# Tuning a nanobody against the B5 domain of a tRNA ligase

The target was the B5 domain of the phenylalanine–tRNA ligase beta subunit from Mesoplasma florum. The full enzyme attaches phenylalanine to its tRNA.

Target sequence: NYDNVYSITLEKVQDILGIEITVEEIISLFRTLDIEISVKKSELTFTVDKNRTDLYGKNDLCEEIARLYGYDNIIE

The site spanned a helix carrying E24, E25, I27 and S28, the following loop with R31, and a strand from E36 to K40. Target residues Y69, N73 and E76 lay along one edge.

The binder was a 118-residue nanobody, numbered sequentially rather than by an antibody scheme.

Starting sequence: QVQLVESGGGLVQAGGSLRLSCAASGSTISGYNVGWYRQAPGKQRDFLAVILDNGKTVYADSVKGRFTISRDNAKNTAYLQMNSLKVEDTAVYYCAAWPNGINAKRYWGQGTQVTVSS

A model of the two together, with the target as the first chain:
Amino acid sequence: NYDNVYSITLEKVQDILGIEITVEEIISLFRTLDIEISVKKSELTFTVDKNRTDLYGKNDLCEEIARLYGYDNIIE
Amino acid sequence: QVQLVESGGGLVQAGGSLRLSCAASGSTISGYNVGWYRQAPGKQRDFLAVILDNGKTVYADSVKGRFTISRDNAKNTAYLQMNSLKVEDTAVYYCAAWPNGINAKRYWGQGTQVTVSS
């Protein structure tokens, strides 16, 4: 009940962001963050600590991925 | 450039254990992320585990609790300890290494066969 668990497919991340990012690259973007990640085929599941309420839903995760990617790769 | 060679595969009974090694040469792996993958005939290559250059690990749900990835930078080698092996774990196992960064070049080993019999 207190677990903030969000899943998103690799395909969906690629569609939303318009880039060919891999599962491993997404994992690496979160390397310094205290967020648990698990992988089932091409689906990533993010477990957000119940004390971290600032990351909700797939849109928040996609925005965070895009932000971290943008810092590393000033593309757009 | 880094070259990778997997070893430690073989035939094992269901319920048994194997430890795979991924020996690197040509460059140190200390700045590299290392991943393990497997591919059964006619199937897509499956991600199993990654150990990042800072030691953080992530596992595929299918192997979490049974497989453990580790690295020994002094020996320029990464490992995959596989316990409680099942027949469905039968595959060619590959290691890969890559530096941090998007679209970084990924270096692959040639693979080692693991066969689990009932």

Every structure and binding outcome here was computed, and nothing was measured. Each variant was built on and compared with the current lead, the best design up to that point.

## 1. R106T

The swap R106T, in CDR3, was predicted to destabilize the complex severely. Arginine had formed a salt bridge with target E24, and with threonine no reliable binding arrangement emerged. The short side chain probably could not reach the glutamate, and the starting design remained the lead.

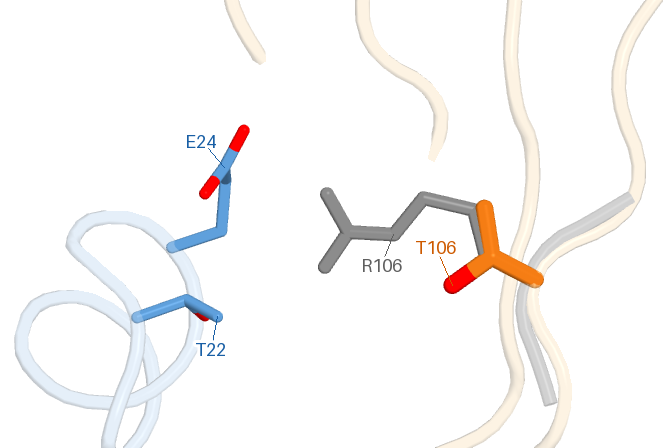
R106T near target T22 and E24, with the variant laid onto the earlier design's pose, the old side chain in gray, the new one in orange and target residues in blue. Throughout, dashed lines are the polar contacts of just the one model drawn; the description keeps to bonds found in a majority of the models.

## 2. Y59F and N103G

Together, Y59F in CDR2 and N103G in CDR3 were predicted to improve binding. Both positions kept their backbone hydrogen bonds, 59 to target V39 and 103 to target E25, while binder I102 lost contact with target N73. Backbone bonds can survive a change of side chain, but these contacts did not explain the gain. Both swaps were carried forward.

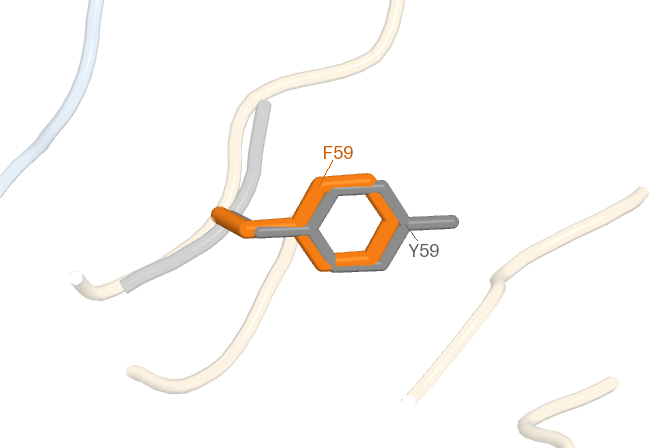
Y59F, with no target residue close enough to be drawn.

## 3. D53T and A104R

Predicted binding was weaker with D53T in CDR2 and A104R in CDR3. Before and after, position 53 only grazed target R31, and 104 only grazed target E25. Binder N54 gained contact with R31, while binder D61 lost target K40. Removing a negative charge near an arginine may have hurt, though neither swap was tested alone. Both were dropped.

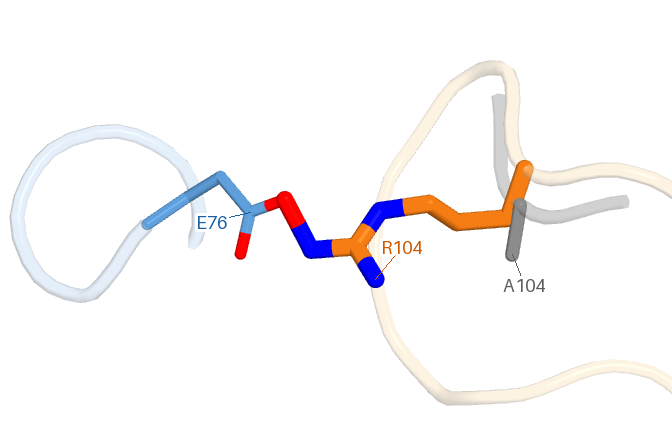
A104R, shown with target E76.

## 4. W98F and G101K

The CDR3 pair W98F and G101K was predicted to stabilize the complex. Phenylalanine lay against target E24 as tryptophan had, and position 101 went from brushing target E25 to brushing N73.

Elsewhere, binder L52 met target S28, binder I102 met target L29, and binder R106 gained a hydrogen bond to target T22, although binder F59 lost its backbone bond to V39. The loop may have settled more snugly against the helix. This variant became the current lead.

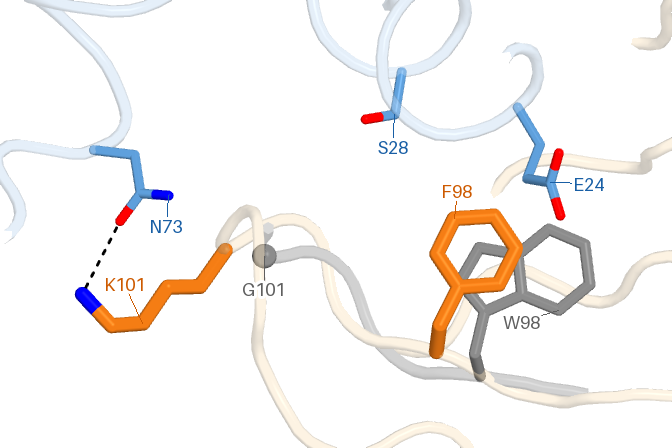
W98F and G101K with target E24, S28 and N73.

## 5. V58Q and F59K

Combining V58Q and F59K in CDR2 was predicted to impair binding. Glutamine kept valine's contacts with target I27 and I37 and added hydrogen bonds to the backbone of I35 and I37. Position 59 stayed marginal, and binder R106 gained a salt bridge to target E25.

The extra bonds did not account for the decline. One possibility is that burying a polar amide beside isoleucines cost more than it returned. The lead was unchanged.

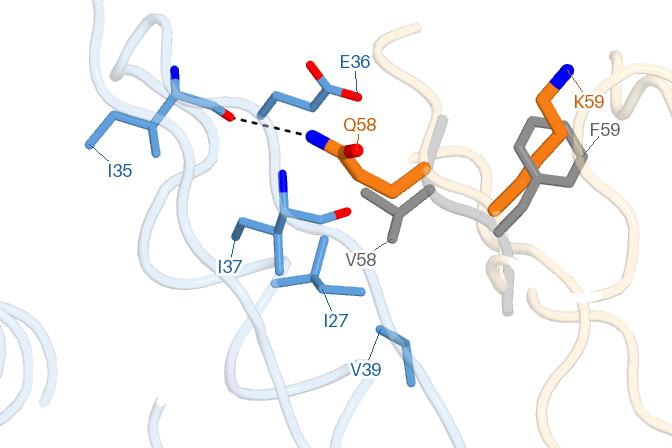
V58Q and F59K with target I27, I35, E36, I37 and V39.

## 6. L52F and K56F

The CDR2 swaps L52F and K56F were predicted to be harmful. F52 touched the same target residues as leucine: I27, S28 and R31. K56 had donated hydrogen bonds to the target backbone at F30, L33 and I35, whereas F56 simply rested against R31 and I37. Binder V50 also lost target I27.

A phenyl ring cannot replace lysine's amino group as a partner for backbone carbonyls, which plausibly contributed. Neither swap was kept.

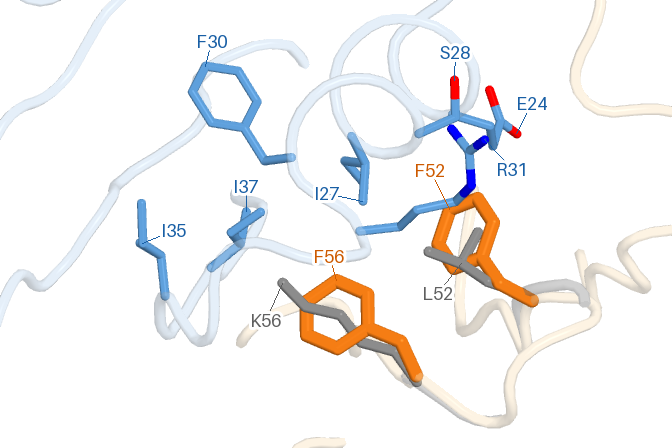
K56F and L52F with target I27, S28, F30, R31, I35 and I37.

## 7. F98M and R106Q

With F98M and R106Q in CDR3, predicted binding was much weaker. Methionine still touched target E24 and also reached E25. Glutamine hydrogen-bonded to E24 but gave up arginine's salt bridge and packing there, along with the bond to target T22. Binder L52 lost target S28 too. The thinner contact at 106 was a likely cause, though M98 may have shared the blame, and the pair was discarded.

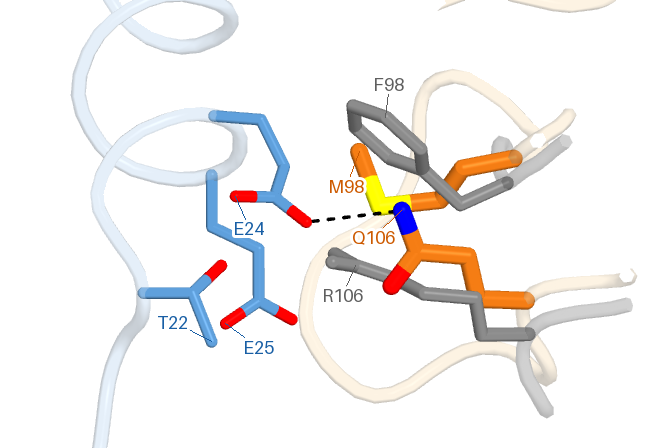
R106Q and F98M with target T22, E24 and E25.

## 8. V34I

In CDR1, V34I was predicted to be harmless, leaving binding about the same. Neither residue made lasting contact with the target, so the extra carbon had little to act on. The lead kept valine.

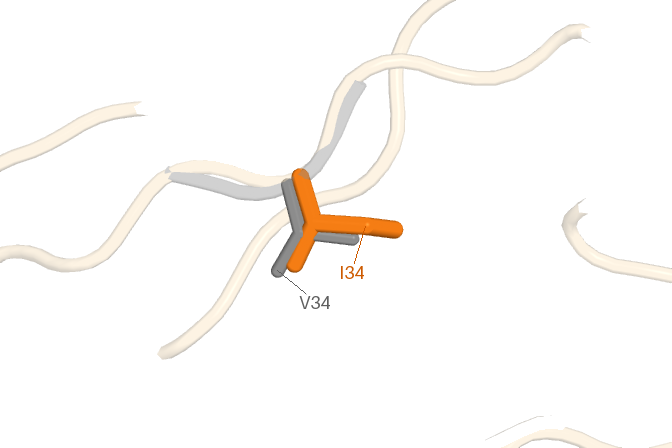
V34I, with no target residue near enough to show.

## 9. L52M and F98K

Pairing L52M in CDR2 with F98K in CDR3 was predicted to impair binding sharply. Leucine had covered target I27, S28 and R31, and phenylalanine had covered E24, but the variant could not be placed on the target with confidence. Lysine might look suited to a glutamate, yet it lacks the ring's broad surface. The swaps' separate effects stayed unknown, and both were dropped.

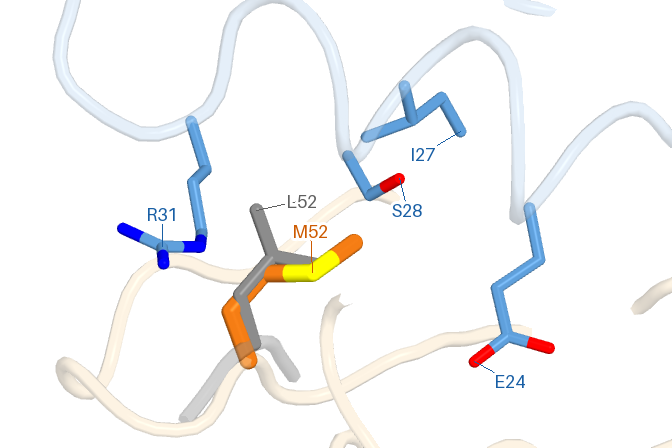
L52M with target E24, I27, S28 and R31.

## 10. I102V

Predicted binding was essentially unchanged by I102V in CDR3. Valine retained target I21, E25 and Y69 but lost isoleucine's contacts with L29 and N73. This largely hydrophobic patch apparently tolerated a smaller branched side chain. Isoleucine stayed in the lead.

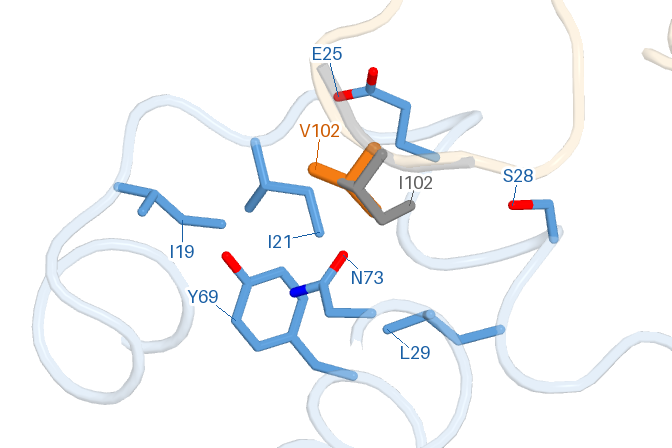
I102V with target I21, E25, L29, Y69 and N73.

## 11. R106Y

The CDR3 swap R106Y was predicted to improve binding. The salt bridge to target E24 disappeared, but tyrosine hydrogen-bonded to both T22 and E24 and lay against E24 and E25.

Positive charge was therefore not required here. A long side chain combining a flat surface with a hydrogen-bonding tip seemed to matter more, a description that fits both arginine and tyrosine. This variant became the current lead.

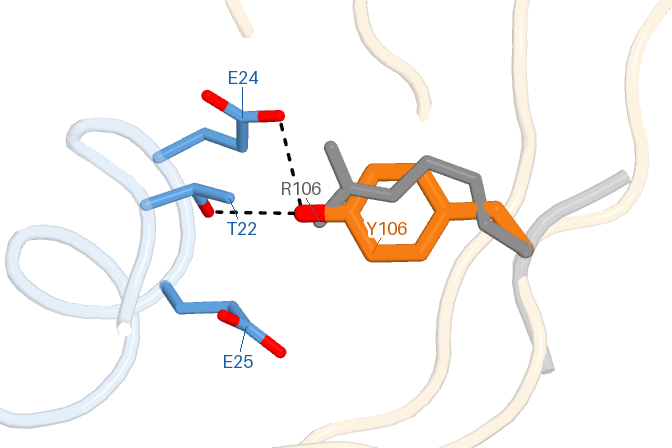
R106Y with target T22, E24 and E25.

## 12. V50I and F98Y

Introducing V50I in CDR2 and F98Y in CDR3 was predicted to destabilize the complex. Isoleucine kept target I27 and added E24, while Y98 kept the ring contact with E24 and bonded to its backbone. Binder F59 regained its bond to target V39.

However, binder Y106 lost its hydrogen bond to E24, and binder F47 lost I27. The larger side chains may have crowded their neighbors, and the lead stayed as it was.

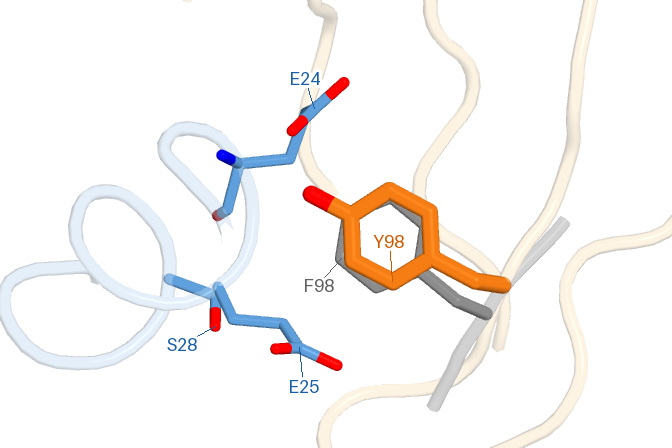
F98Y with target E24, E25 and S28.

## 13. F98W

Restoring tryptophan in CDR3 with F98W was predicted to be harmful. Either ring contacted target E24, and binder N100 gained a hydrogen bond to target S28. But the nanobody's framework lost ground, with F47 leaving target I27 and D61 leaving target K40.

The bulkier ring may have shifted how the binder sat. Phenylalanine was retained, and this isolated comparison suggested that W98F had contributed in variant 4.

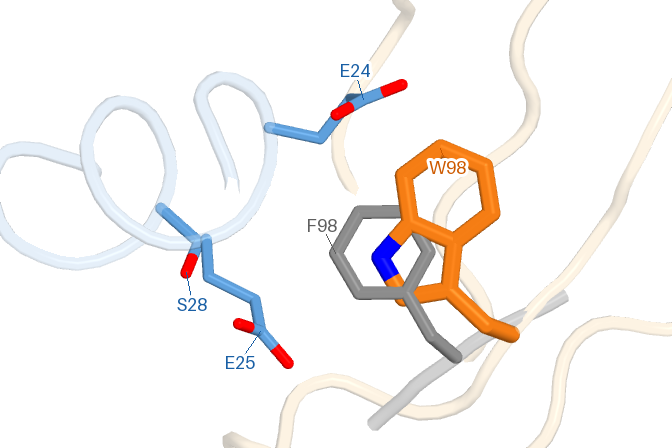
F98W with target E24, E25 and S28.

## 14. F98Q

Predicted binding was weaker with F98Q, at the same CDR3 position. Glutamine traded the ring's contact with target E24 for packing and a hydrogen bond with E25. Binder D53 gained a salt bridge to target R31, but binder Y106 stopped resting against E24, and the same framework contacts were lost as with tryptophan. Fit seemed to count for more here than added polar bonds, so F98 stayed.

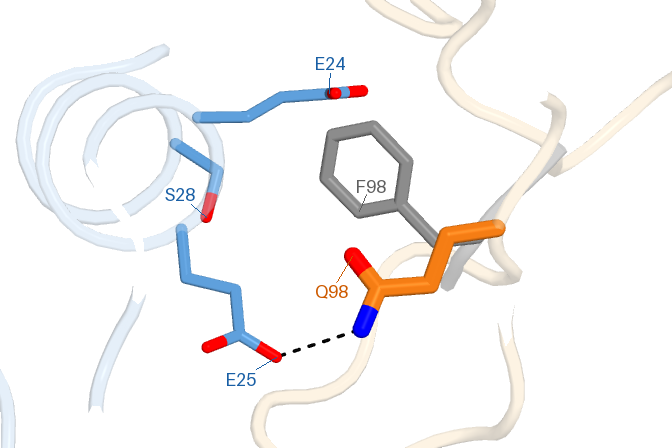
F98Q with target E24, E25 and S28.

## 15. Y106I

The swap Y106I in CDR3 was predicted to destabilize the complex greatly. Tyrosine had engaged target T22, E24 and E25, while isoleucine made no persistent contact. Binder F47 also lost E24, and binder L52 lost target S28. Like threonine, isoleucine is short and branched, and probably lacked the reach. It also has no polar tip. The lead kept tyrosine.

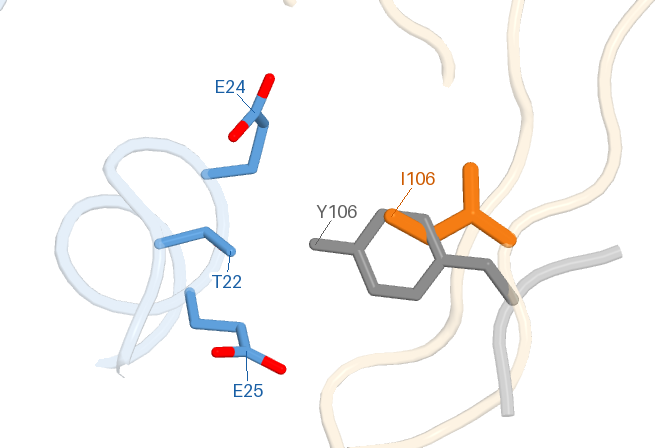
Y106I with target T22, E24 and E25.

## 16. K56Q and G103Y

Together, K56Q in CDR2 and G103Y in CDR3 were predicted to be very harmful. Glutamine touched target R31 but lost lysine's bonds to the backbone of F30, L33 and I35. Y103 preserved the backbone bond to target E25, contacted I19 and E20, and bonded to the E20 backbone.

Losing K56 again coincided with a decline, although a bulky replacement for glycine could also have strained CDR3. Neither swap was kept.

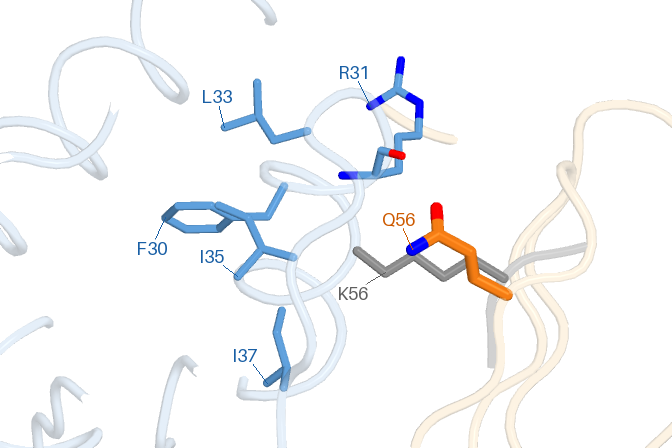
K56Q with target F30, R31, L33, I35 and I37.

## The resulting design

The best design was variant 11, carrying Y59F, W98F, G101K, N103G and R106Y. Its predicted binding was much stronger than that of the starting nanobody, and its interface was modelled with confidence.

Final sequence: QVQLVESGGGLVQAGGSLRLSCAASGSTISGYNVGWYRQAPGKQRDFLAVILDNGKTVFADSVKGRFTISRDNAKNTAYLQMNSLKVEDTAVYYCAAFPNKIGAKYYWGQGTQVTVSS

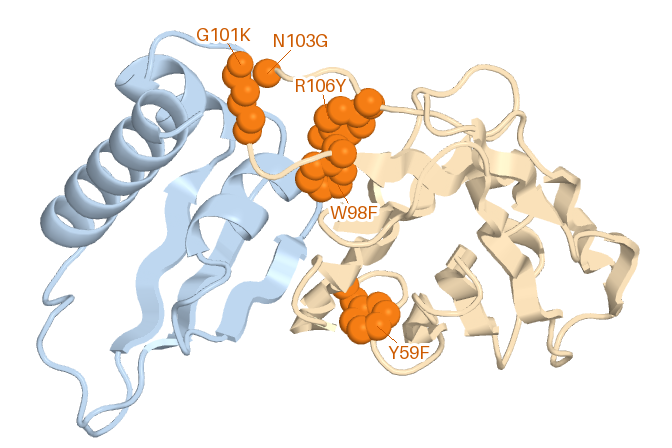
The whole final complex, with the target in pale blue, the binder in pale orange and side chains that differ from the start as orange spheres.

## What this target wants

The predictions favored surrounding target E24 with aromatic side chains: binder Y37, F47, F98 and Y106. Position 106 did best with a long, flat, hydrogen-bonding residue, and 98 with a plain phenyl ring.

The preferred design covered target I27 with modest hydrophobic residues at binder 50, 52 and 58, and the patch around target I21 and Y69 with isoleucine at 102, where valine also served. Binder K56 bonded to the target's loop backbone, though it was never changed alone. In the final model, binder K64 and K101 formed salt bridges with target E36 and E76, respectively, and binder D61 made a backbone bond with target V39.

The predictions argued against short branched residues at 106, larger or more polar residues at 98 and, less certainly, replacing K56. Extra hydrogen bonds alone were a poor guide, since several variants gained them and were still predicted to bind more weakly.